Biochemist: The target is a VOC domain-containing protein, and the binder is a nanobody.

Target: MSCRISEIVVDARDPERLARFWSDVLGFVELSREDGAIEIGPASGFGGPQPTLLFIPVAEPTPGKLRLHFDVNPTDGDQERELTRLLELGARPTDVGQADSASWHVLADPEGNEFCLLRRRLDQL

Starting nanobody, numbered sequentially along its chain: EVQLVESGGGLVQAGGSLRLFCAASGFIDDEIFTAWLRQAPGKRREWVALILKSGKAFYADSVKDRFTISRDNAKNTVSLQMNSLKPEDTAIYFCARYTDDGSGLWGQGTQVTVSS

The predicted pose of the binder on its target:
Amino acid sequence: MSCRISEIVVDARDPERLARFWSDVLGFVELSREDGAIEIGPASGFGGPQPTLLFIPVAEPTPGKLRLHFDVNPTDGDQERELTRLLELGARPTDVGQADSASWHVLADPEGNEFCLLRRRLDQL
Amino acid sequence: EVQLVESGGGLVQAGGSLRLFCAASGFIDDEIFTAWLRQAPGKRREWVALILKSGKAFYADSVKDRFTISRDNAKNTVSLQMNSLKPEDTAIYFCARYTDDGSGLWGQGTQVTVSS
């Protein structure tokens, strides 16, 4: 017997802003909202092949380096085209000491949460 | 209202060099990074180079080792040195400065034309 990762919960100063950003990044839609929390996921909803995201309102999220971060991949073009799109959505380039030859881009979401854009294109789910 | 002005564009032969400048009319207190992007006729806009407030620079693969972005905080300018220019570098080049609220300030663009 085993568990599945069904949902990832993110503390957010502004759940609306993060939900909008990550919906645009991932092609997710709003699934629910309650008490200021906003859940997003694939249009097929909770329990599919991809975990959903839940942004919970927190006035002062814990500062510092994240212990977990997302890696995302392009699905509709190459990495350079995807980076252009993410910058226009409000992603923030970040220097964490990565080598100039690194094949990934280190970014942050509008609230400073680190994530990486990897090079390899994957099929859209 | 702060305004950005690009300059330094023009016509150059393949293999030549140009230096673009991006000047701001005032101080941008909450800037996170500045980017150069370009758009050729009939093409999507694409990033070219970007520079963080710290001075750390990143480059698109197509321009790596040919272009150098730099920042002069005292003059409130960002520049793009473009060497070994190719006809496919022909485009309108835009300077965009991104602030903490996620918005970008954009210039009107400067034309770069590289003849073969």

Where do they meet?

Structural biologist: Mainly along the target's Glu80 to Glu88 helix, the strand carrying Arg92 and Pro93, and the following loop. The nanobody's framework covers the helix, while its CDR loops reach the rest. All structures and binding outcomes here are computed predictions, untested by experiment.

Biochemist: How does the first trial, p.Lys56Asp/p.Phe58Ser/p.Gly102Leu, fare?

Structural biologist: It is expected to be a much weaker binder than the start. In CDR2, Lys56 originally forms a salt bridge with target Asp100 and lies against target Asp95, so an aspartate there could be repelled. Binder Phe58 and Gly102 only graze the target, but their replacements may share the blame.

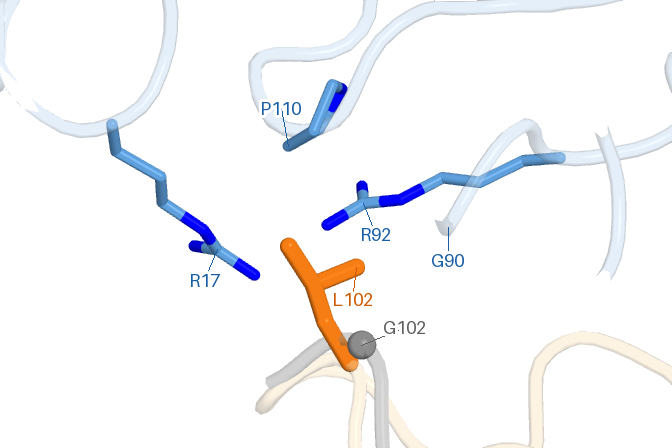
The p.Gly102Leu change overlaid on the earlier design's pose, with the old side chain gray, the new one orange, and target Arg17, Gly90, Arg92 and Pro110 blue. These views use one predicted model apiece and draw its polar contacts as dashes; a bond that most other predictions lack is treated as absent in the text.

Biochemist: What about p.Leu50Phe/p.Tyr98Arg/p.Asp100Gln?

Structural biologist: Again, a far weaker binder is expected. Binder Leu50 normally rests on target Pro93, and binder Asp100 pairs with target Arg92. Removing that acid while adding an arginine to CDR3 plausibly disfavors this basic spot, though the variant cannot be placed reliably.

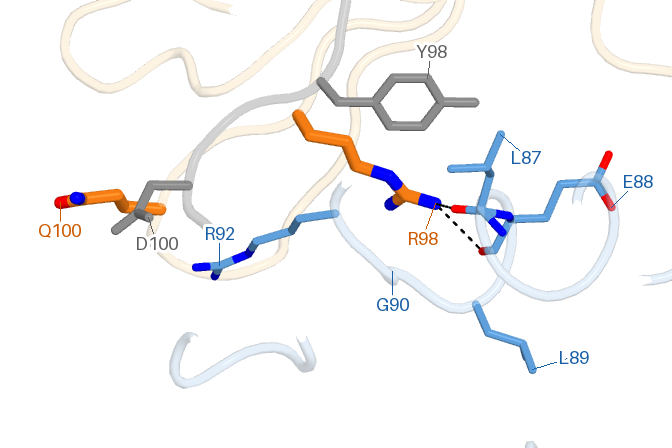
The p.Tyr98Arg/p.Asp100Gln changes, with target Leu87, Glu88 and Arg92.

Biochemist: And p.Asp29Leu/p.Ile32Tyr/p.Phe33Met in CDR1?

Structural biologist: That is predicted to bind much more weakly too. In the start, binder Ile32 leans on target Arg92, and binder Phe33 covers target Leu87 and Pro93. Reshaping both may spoil the fit, but no dependable new contacts show how.

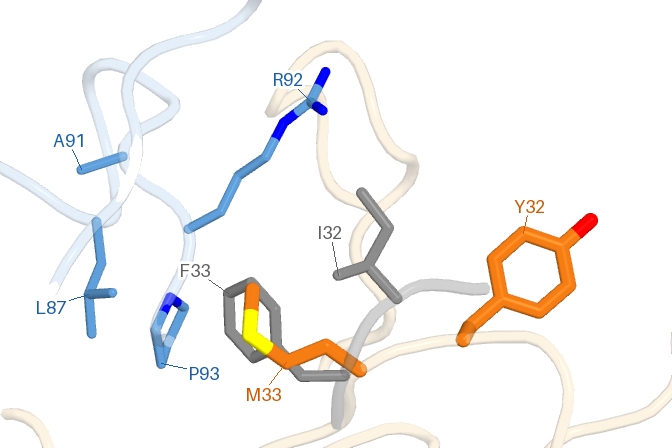
The p.Ile32Tyr/p.Phe33Met changes overlaid on the earlier pose, with target Leu87, Arg92 and Pro93.

Biochemist: What comes of p.Phe33Asn/p.Leu50Ile/p.Asp100Phe?

Structural biologist: The expectation is a far weaker binder. Side chains that surround target Pro93 are altered, and phenylalanine cannot replace the salt bridge to target Arg92. Either could matter.

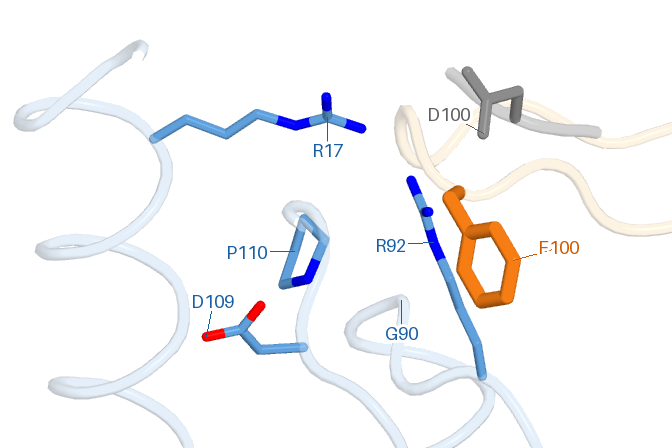
The p.Asp100Phe change overlaid on the earlier pose, with target Arg17, Arg92 and Pro110.

Biochemist: How about p.Leu52Phe/p.Asp100Asn/p.Asp101Ile?

Structural biologist: This is also expected to be a much weaker binder, so the start remains the best design so far. Phenylalanine may crowd target Pro93, where binder Leu52 sits. CDR3 also loses negative charge near target Arg92 and Arg17, which probably reduces attraction.

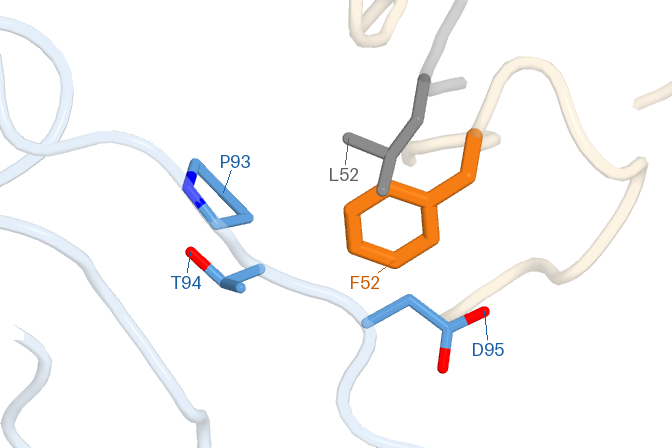
The p.Leu52Phe change, with target Pro93, Thr94 and Asp95.

Biochemist: What happens with p.Phe33Val/p.Gly102Asp/p.Ser103Thr?

Structural biologist: A stronger binder is expected, and these changes are carried forward. The smaller Val33 keeps target Pro93 but lets go of Leu87, while binder Asp102 and Thr103 only skim the surface. The nanobody settles differently: its Leu52 and Ser54 now reach target Asp95, the serine through a hydrogen bond. That may outweigh losses such as binder Trp47's hydrogen bond to target Glu80, though no single change can take the credit.

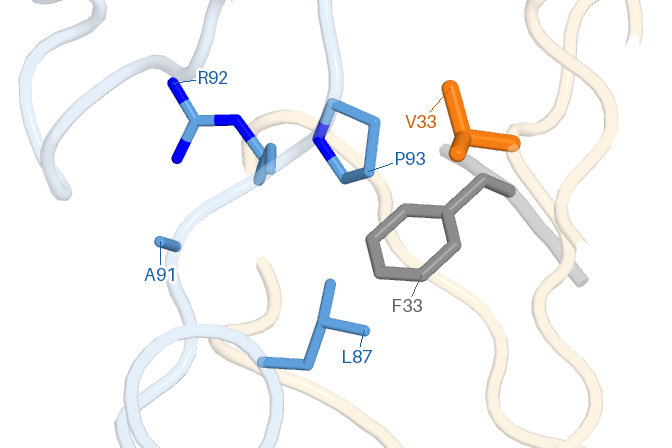
The p.Phe33Val change, with target Leu87, Arg92 and Pro93.

Biochemist: On that background, what does p.Lys56His/p.Thr99Trp/p.Asp100Tyr do?

Structural biologist: It gives what is expected to be a weaker binder. Binder Lys56 by now bridges target Asp95 and Asp100 and hydrogen-bonds to the backbone of target Gln98. Histidine, shorter and mostly neutral, scarcely reaches them, a likely cost. The new CDR3 aromatics merely brush target Arg92.

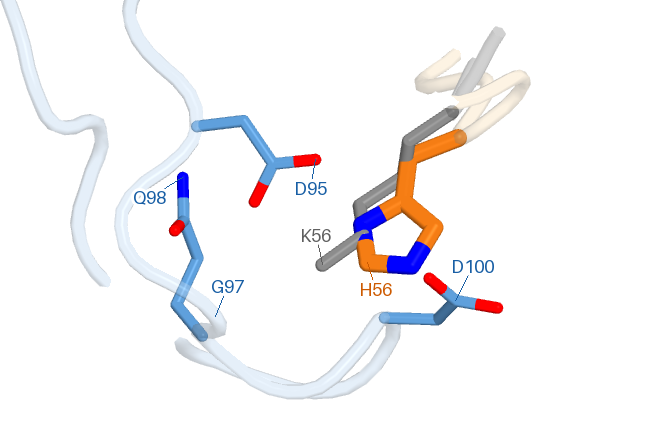
The p.Lys56His change, with target Asp95, Gln98 and Asp100.

Biochemist: And p.Val33Leu/p.Ser54Asn/p.Thr103Gln?

Structural biologist: Predicted binding is far weaker than for the best design so far. Binder Val33 fits against target Pro93, and binder Ser54 hydrogen-bonds to target Asp95. Their replacements keep similar chemistry, so the trouble may be shape.

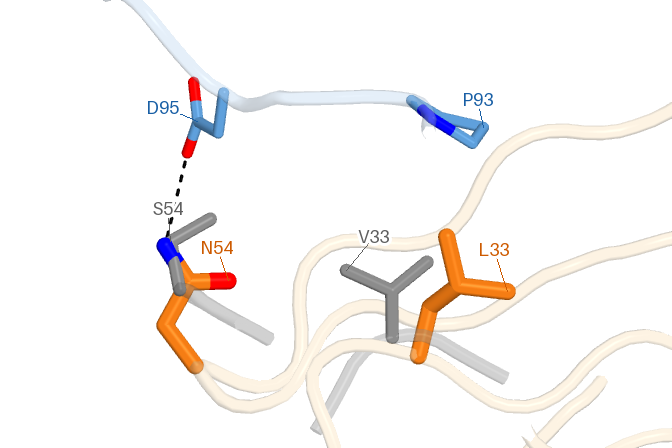
The p.Val33Leu/p.Ser54Asn changes, with target Pro93 and Asp95.

Biochemist: What does p.Tyr98Trp do alone?

Structural biologist: It is expected to be a comparable binder and is not kept. Both rings lie across target Leu87, Arg92 and Pro93, while the hydrogen bond moves from the backbone of target Leu87 to that of Ala91. It looks like an even trade.

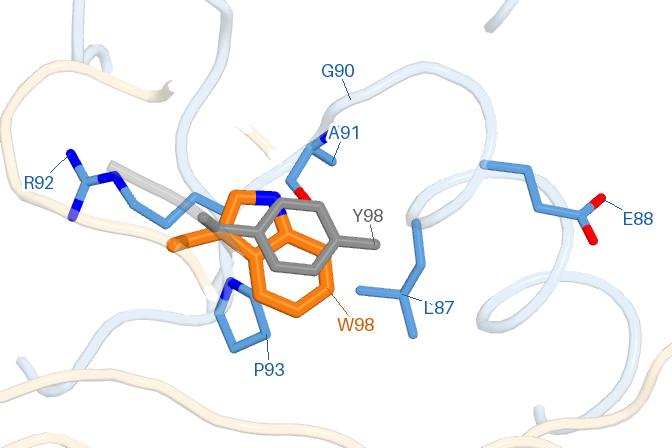
The p.Tyr98Trp change, with target Leu87, Ala91, Arg92 and Pro93.

Biochemist: And p.Thr103Gln alone?

Structural biologist: Expected binding is essentially unchanged, so threonine stays. Glutamine reaches target Gly90 and binder Asp100 gains a backbone hydrogen bond to target Arg92, but binder Tyr98 slips off target Ala91. This suggests that the earlier drop involving this glutamine owes more to binder position 33 or 54.

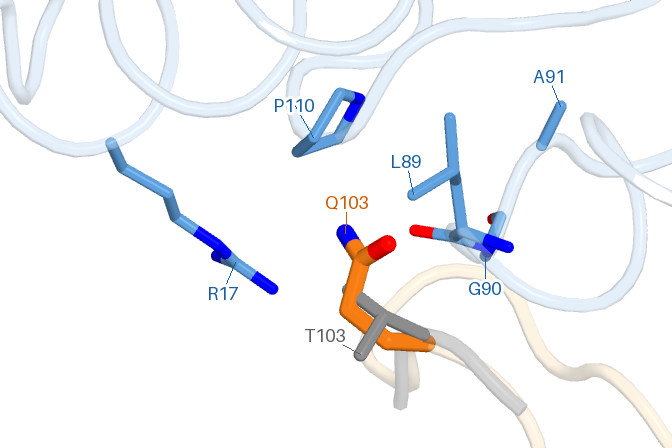
The p.Thr103Gln change, with target Arg17, Gly90 and Ala91.

Biochemist: How does p.Leu50Arg/p.Lys56Ile/p.Thr103Ile fare?

Structural biologist: It is expected to be a far weaker binder. Isoleucine at 56 cannot make lysine's salt bridges to the target's acidic loop, and arginine at 50 brings charge to a nonpolar contact with target Pro93. Both are plausible causes.

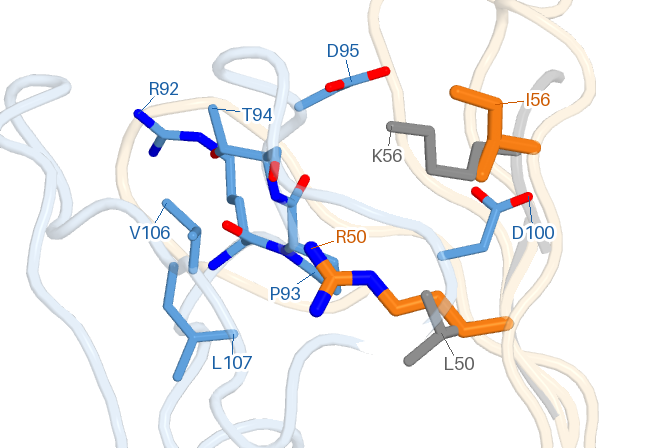
The p.Leu50Arg/p.Lys56Ile changes overlaid on the earlier pose, with target Pro93, Asp95 and Asp100.

Biochemist: What about p.Gly104Pro?

Structural biologist: The prediction is a stronger binder, which becomes the best design so far. Glycine has no lasting contact, whereas proline sits against target Gly90. Binder Ile32 also regains target Arg92, and binder Leu50 reaches target Leu87. Proline may help by adding surface or by steadying CDR3.

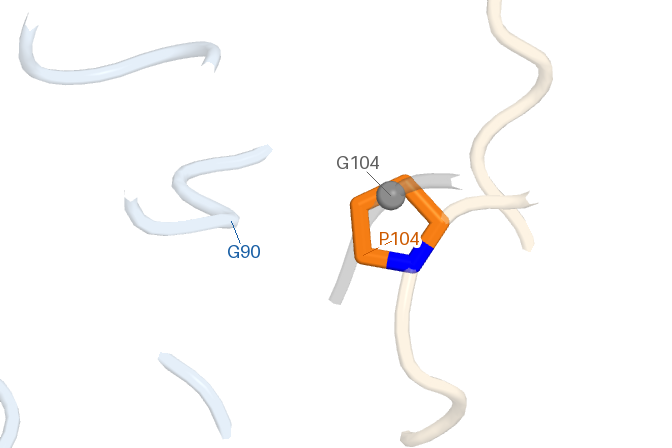
The p.Gly104Pro change, with target Gly90.

Biochemist: And p.Leu52Glu?

Structural biologist: That change alone is expected to make a much weaker binder. Leucine lies against target Pro93 and Asp95. Glutamate probably sacrifices the nonpolar fit and sets one acid beside another.

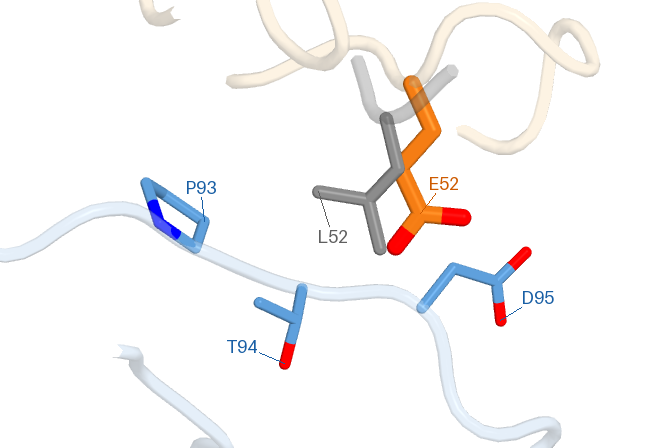
The p.Leu52Glu change, with target Pro93, Thr94 and Asp95.

Biochemist: What comes of p.Val33Glu/p.Tyr98Trp/p.Pro104Gln?

Structural biologist: This is expected to be a stronger binder, and all the changes are kept. Binder Glu33 retains target Pro93 and adds a salt bridge to Arg92. Binder Trp98 spreads over target Leu87 and the strand, hydrogen-bonding to the backbone at Gly90 and Ala91. Binder Gln104 gives up proline's contact but takes over tyrosine's hydrogen bond to the target's Leu87 backbone. Since tryptophan alone makes little difference earlier, the gain may depend on its companions.

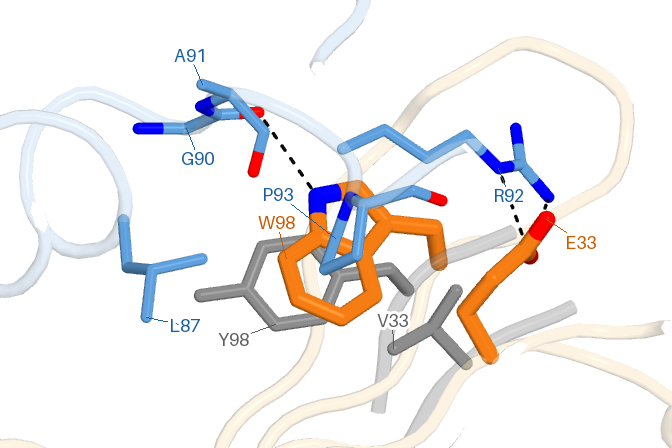
The p.Val33Glu/p.Tyr98Trp changes, with target Leu87, Gly90, Ala91, Arg92 and Pro93.

Biochemist: How about p.Asp102Phe?

Structural biologist: An equivalent binder is expected, so aspartate stays. It offers a salt bridge to target Arg92 and a backbone hydrogen bond to Arg17. Phenylalanine instead lies against target Arg92, Ala108, Pro110 and Gly112, while binder Glu33 loses target Pro93. Broader packing seems to offset the losses.

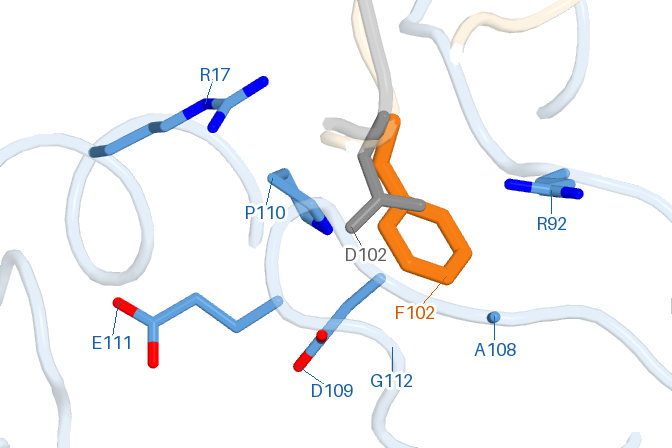
The p.Asp102Phe change, with target Arg17, Arg92, Ala108, Pro110 and Gly112.

Biochemist: Which design is best overall?

Structural biologist: The one carrying p.Phe33Glu/p.Tyr98Trp/p.Gly102Asp/p.Ser103Thr/p.Gly104Gln, expected to be a much stronger binder than the start, with a confidently predicted interface.

Its sequence: EVQLVESGGGLVQAGGSLRLFCAASGFIDDEIETAWLRQAPGKRREWVALILKSGKAFYADSVKDRFTISRDNAKNTVSLQMNSLKPEDTAIYFCARWTDDDTQLWGQGTQVTVSS

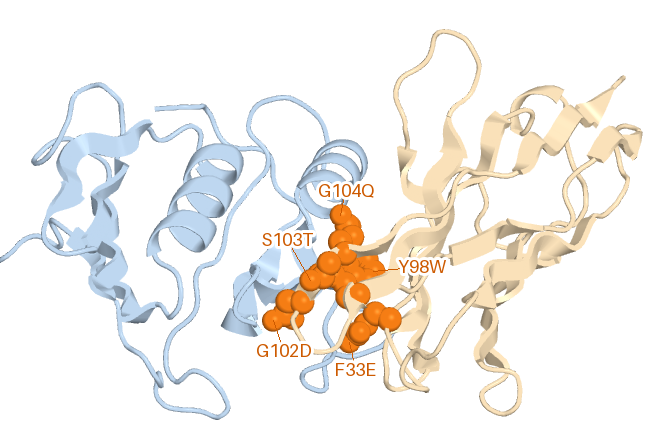
The whole final complex, with the target pale blue, the binder pale orange and side chains that differ from the start as orange spheres.

Biochemist: So what does this target want from a binder?

Structural biologist: The predictions favor an aromatic at binder position 98 over target Leu87 and the strand, with hydrogen bonds to the target backbone from there and from Gln104. Acids at binder 33 and 102 suit target Arg92, although phenylalanine serves equally at 102. In CDR2, they favor leucines at 50 and 52 against target Pro93, with Ser54 and a positive Lys56 facing the acidic loop. Framework Trp47 covers the target helix and binder Arg45 pairs with target Glu88, though no trial varies either.

The clearest thing to avoid is an acid at binder 52. Replacing binder Lys56 or Leu50 also looks risky, but that evidence comes only from combined changes.